# A minibinder against a SWIM zinc finger protein

The target is a SWIM zinc finger family protein from unclassified Halobacteriales, possibly just one domain of it. Its site combines strand residues (L41, A42, M45, L47, V57 to D59, A64, C65), nearby loops (P43, G44, D61, G62, T66) and helical F70 and R71.

Target sequence: MSVPHLDTTDQPDSATASTNRLSLDDRTCRALLEAQSVEALAPGMYLVYSENGTEYVVDVDGGACTCPDFRYRNVECKHLRRARLEAGDADTAALAERVDAGIEAVDNRLEALATQRAALVRLKGALDRFDRQ

The starting binder had 92 residues and met this site mainly through its fourth strand and first helix.

Starting sequence: GRTLKARVESGGKFLEVIVEEDPYNPNSYYIDVIIIDENGKELFKMRKEKKSKINKEAIISTVKRYFEALVALGEKFSEEDLEKLIEQLKSQ

All structures and outcomes here are model predictions, and experiments might show otherwise. Each design was built from and compared with the best so far, called the template.

## The binder's helix and the target's strands

The swap A69->D ranked far worse. In the binder's helix, A69 had rested against target L41 and M45, whereas the aspartate variant had no reliable docking. A charge pressed into this hydrophobic patch probably lost water without finding a partner.

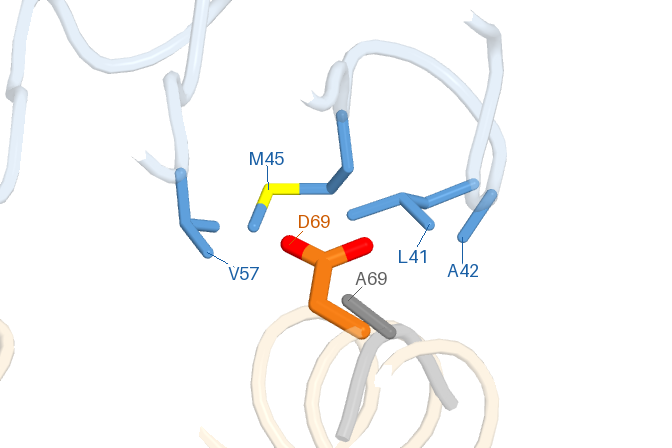
A69->D overlaid on the template's pose near target L41, A42, M45 and V57, with the old side chain gray, the new one orange and target residues blue. Each close-up shows one of several predicted models, with close polar atoms joined by dashes; the description keeps to bonds found in a majority of the models.

Pairing K48->R in the strand with Y66->I in the helix gave a predicted loss. Arginine kept the contact with target G62 and added a salt bridge to D59. Isoleucine, however, only grazed target M45 and lacked tyrosine's hydrogen bond to D59. The new bridge may not have covered that cost, though the swaps were not separated.

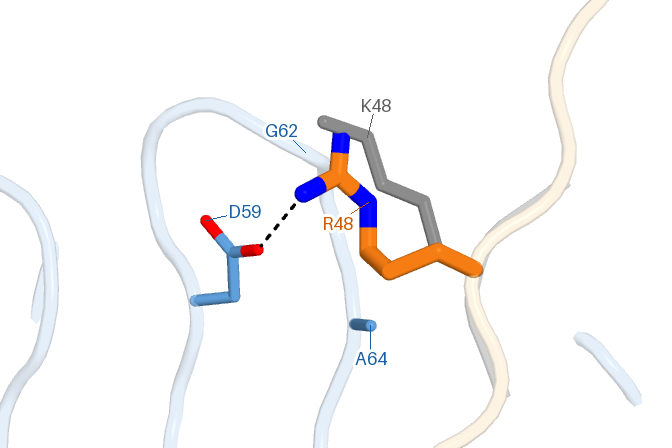
K48->R beside target D59, G62 and A64.

A design with R65->K and A72->S, both in the helix, ranked far worse. R65 had formed a salt bridge with target D59, and A72 had touched target L41. No dependable pose remained. Lysine keeps the charge but offers less hydrogen bonding, while serine adds polarity beside a leucine, so either could have contributed.

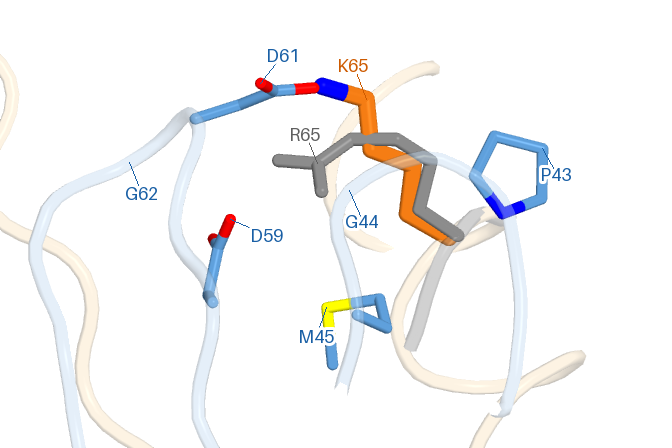
R65->K overlaid on the template's pose near target P43, M45, D59 and D61.

## The binder's strand

F44->Y brought a large predicted loss. The binder's phenylalanine had lain against target V57 and T66, and one added hydroxyl left the model unsure of the complex. The ring's tip may have had no room or partner for a polar group.

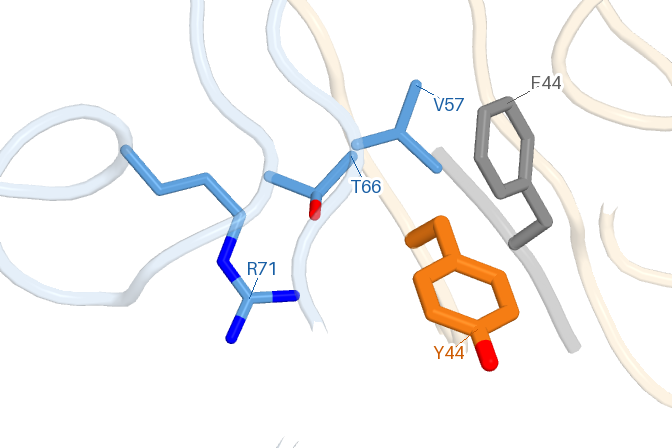
F44->Y with target V57, T66 and R71.

Together, M46->K and A69->E ranked far worse, with no trustworthy binding mode. Binder M46 had stretched across target V57 to D59 and A64 to T66, while A69 had faced target L41 and M45. Both swaps put charge where nonpolar side chains had packed, a plausible cause.

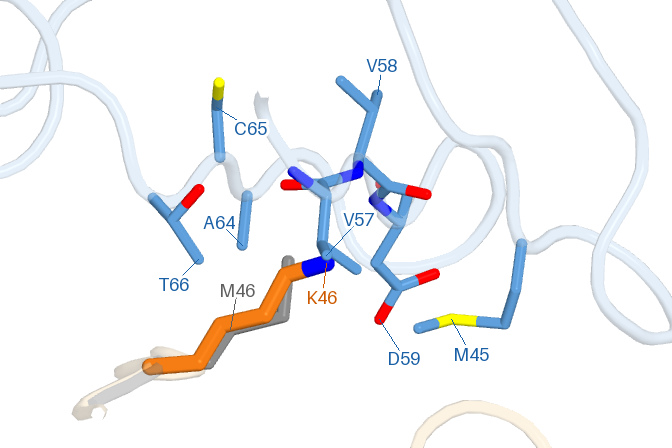
M46->K overlaid on the template's pose among target V57 to D59 and A64 to T66.

A large predicted loss also followed M46->S alone, and the binder could not be placed with confidence. Serine is short and polar, so it probably left bare the target surface that methionine had covered.

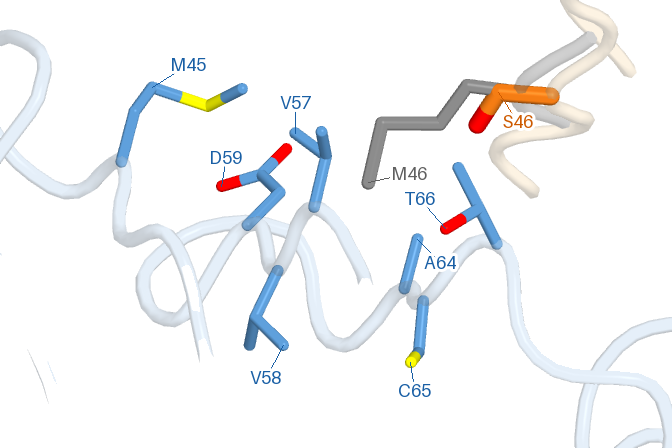
M46->S overlaid on the template's pose near target V57, D59, A64 and C65.

K48->E ranked better and became the template. Like lysine, the glutamate touched target G62, but it also put negative charge near target D59, which would ordinarily be unfavorable. Its own contacts therefore do not explain the gain. Elsewhere, binder R65 now lay against target P43, hydrogen-bonded to its backbone and bridged both D59 and D61, so the benefit may have been indirect.

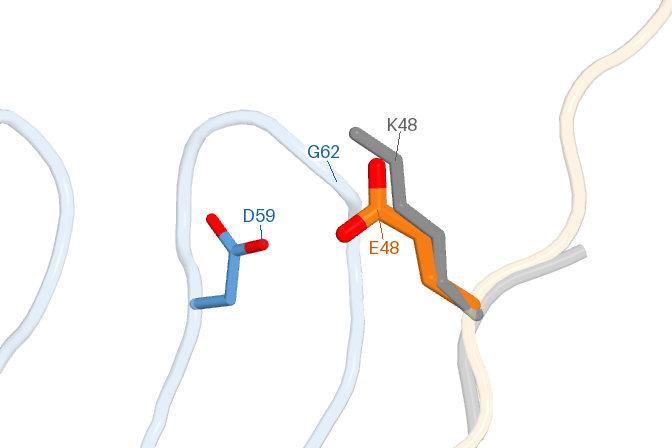
K48->E next to target D59 and G62.

## Around the target's loops and acidic residues

E68->V produced a large predicted loss and an uncertain pose. The helical glutamate had leaned on target A42. That contact explains little, although valine's shorter, branched side chain and poorer fit to helices may have mattered.

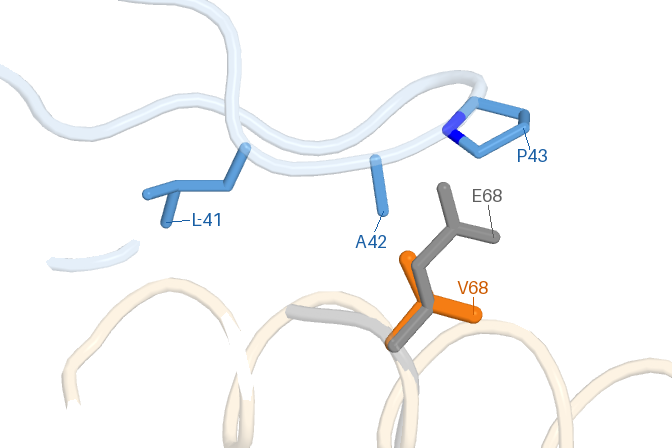
E68->V overlaid on the template's pose near target L41, A42 and P43.

Combining E42->Q with R65->Q ranked far worse. Binder E42, in a loop, had paired with target R71, and binder R65 with target D59 and D61. Neutral glutamines cannot form these salt bridges, which may be why no credible docking emerged.

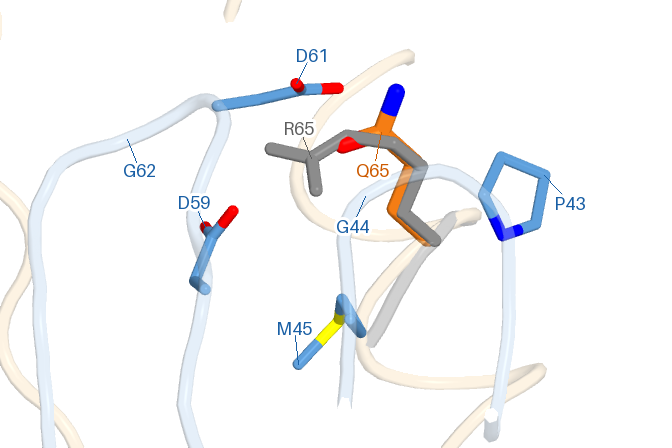
R65->Q overlaid on the template's pose near target P43, D59 and D61.

By itself, R65->A was a large predicted loss. Alanine has neither the charge to pair with the target's aspartates nor the reach to hydrogen-bond to the P43 backbone. The pose became unreliable, suggesting that this arginine was an anchor.

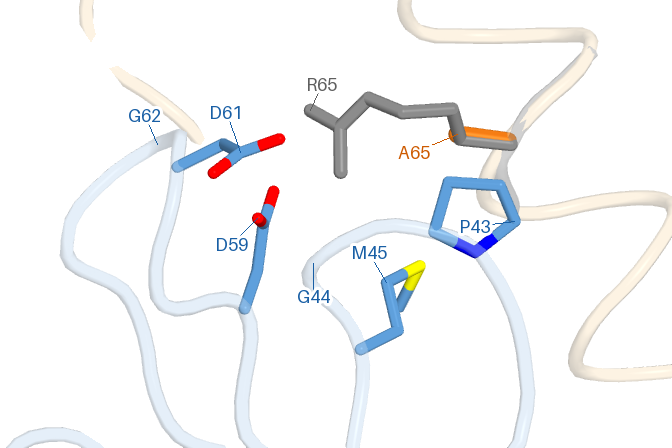
R65->A overlaid on the template's pose near target P43, G44, D59 and D61.

With M46->L, the design ranked about the same, and the template kept methionine. Leucine retained the strand's contacts with target A64, C65 and T66 but lost V57. Set beside serine and lysine, this suggested that hydrophobic bulk mattered more here than methionine's exact shape.

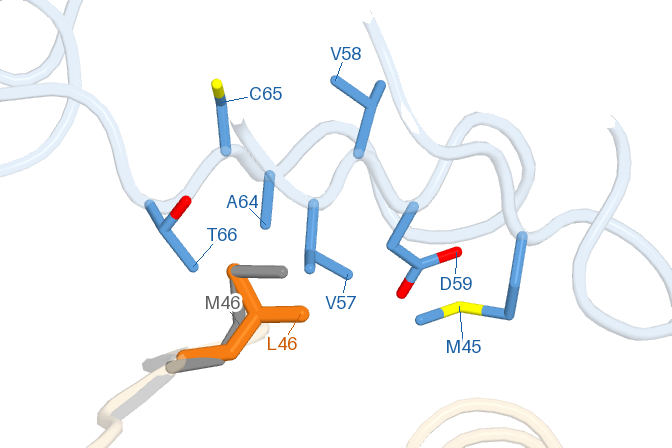
M46->L among target V57 to D59 and A64 to T66.

R65->F with L73->M ranked far worse, leaving the complex poorly defined. Phenylalanine could not replace arginine's polar bonds, while methionine altered a helix position that had nestled against target L41 and L47. Losing arginine had been costly alone, so methionine's effect remained unknown.

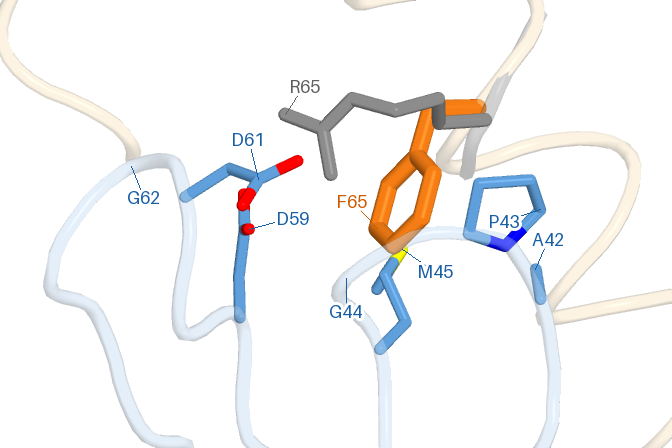
R65->F overlaid on the template's pose near target P43, M45, D59 and D61.

The predicted loss from Y66->N was large, and no convincing pose was found. The binder's tyrosine had both covered target M45 and hydrogen-bonded to D59. Asparagine can donate hydrogen bonds, but was probably too small to do both jobs.

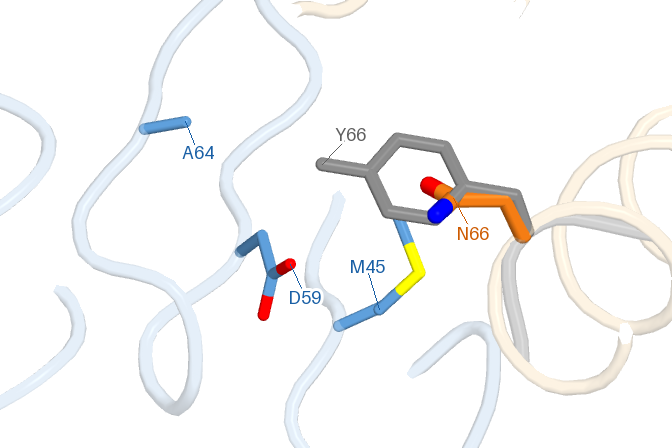
Y66->N overlaid on the template's pose near target M45, D59 and A64.

## The interface from target L41 to R71

A design carrying F44->H and A72->L ranked far worse and had no settled placement. Histidine brought polarity to the ring facing target V57 and T66, as tyrosine had. Leucine added bulk where alanine had only brushed target L41. Their separate effects could not be told apart.

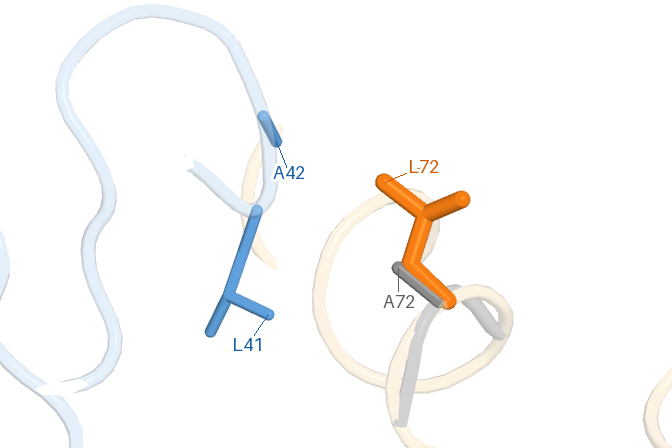
A72->L overlaid on the template's pose near target L41 and A42.

E48->R plus L73->Y gave a large predicted loss. Arginine gained a salt bridge to target D59 and a hydrogen bond to the G62 backbone. Tyrosine kept target L47 and hydrogen-bonded to E55, but lost L41. Meanwhile, binder R65 let go of target P43. The new polar bonds apparently did not make up for the disturbed contacts.

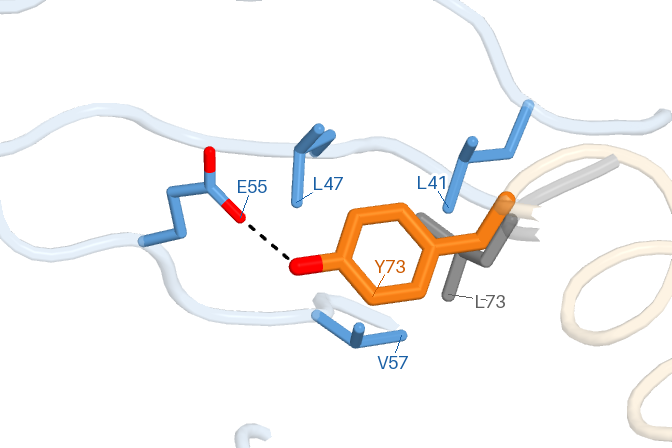
L73->Y with target L41, L47, E55 and V57.

Making Y66->K and A69->G together ranked far worse, with the docking left in doubt. Lysine might complement target D59, but has no ring to lay against M45. Glycine removed the methyl group facing target L41 and M45, and tends to loosen helices.

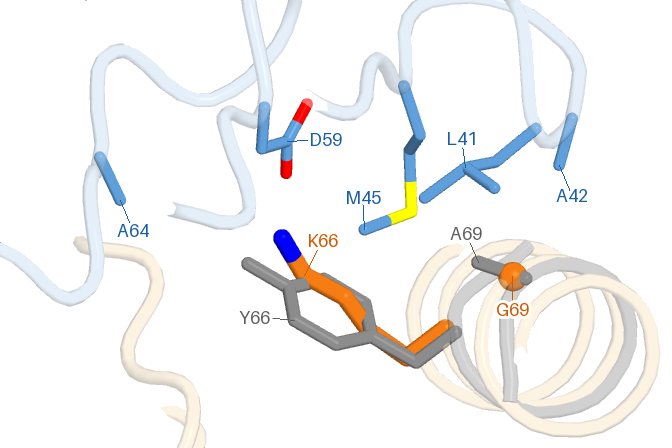
Y66->K and A69->G overlaid on the template's pose near target L41, A42, M45, D59 and A64.

Joining R65->H to A72->L led to a large predicted loss and no reliable complex. Histidine is shorter than arginine and mostly uncharged, so it was unlikely to hold target D59 and D61. Crowding by leucine near target L41 was possible but unproven.

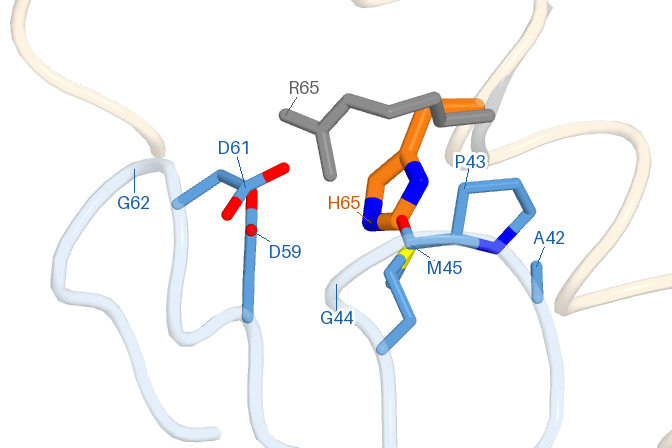
R65->H overlaid on the template's pose near target P43, D59 and D61.

K45->F with Y66->H ranked better, and both swaps joined E48 in the template. In the strand, phenylalanine still lay against target R71 but removed lysine's like charge, and aromatic rings often suit arginine. Histidine preserved both the M45 contact and the hydrogen bond to D59, while binder E48 now also touched D59. Relief of repulsion was a plausible cause, but neither swap was tested alone.

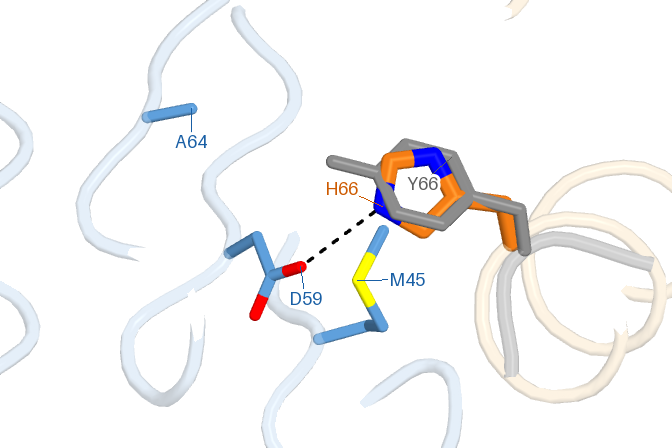
Y66->H beside target M45, D59 and A64.

The pair F45->D and A69->E ranked far worse, and the model could not settle on a pose. Aspartate might have attracted target R71, but gave up the ring's packing. Glutamate again placed charge against target L41 and M45, which, judging from A69->D, may have been enough.

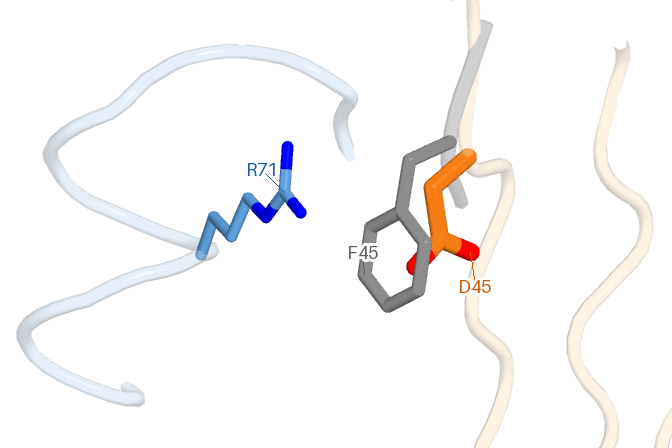
F45->D overlaid on the template's pose beside target R71.

## The complex and what the target wants

The best design carried K45->F, K48->E and Y66->H. It ranked far better than the start, with a confidently predicted interface.

Final sequence: GRTLKARVESGGKFLEVIVEEDPYNPNSYYIDVIIIDENGKELFFMREEKKSKINKEAIISTVKRHFEALVALGEKFSEEDLEKLIEQLKSQ

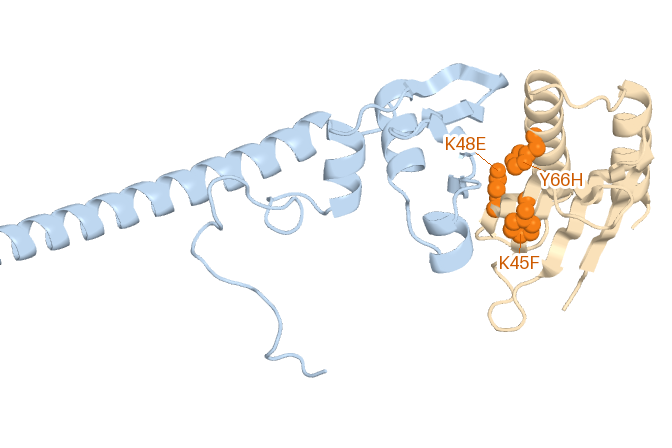
The whole final complex, with the target pale blue, the binder pale orange and side chains that differ from the start as orange spheres.

On the binder's strand, the predictions favor phenylalanine at 44 against target V57 and T66, and methionine or leucine at 46 over target A64 to T66. Glutamate is preferred to lysine at 48, for unclear reasons. Near target R71, the best model has a salt bridge from binder E42 and a ring at 45, though neither was tested in isolation.

On the helix, they favor arginine at 65 to engage target D59, D61 and P43, and tyrosine or histidine at 66 to cover target M45 while hydrogen-bonding to D59. Alanine at 69 and glutamate at 68 are worth keeping. So are A72 and L73 beside target L41, although those were only changed alongside other positions.

The predictions argue against charge at 69, polar groups at 44 or 46, and any of the tested replacements for R65. They also warn against counting on extra salt bridges, since both designs that linked binder R48 to target D59 lost other contacts and ranked worse.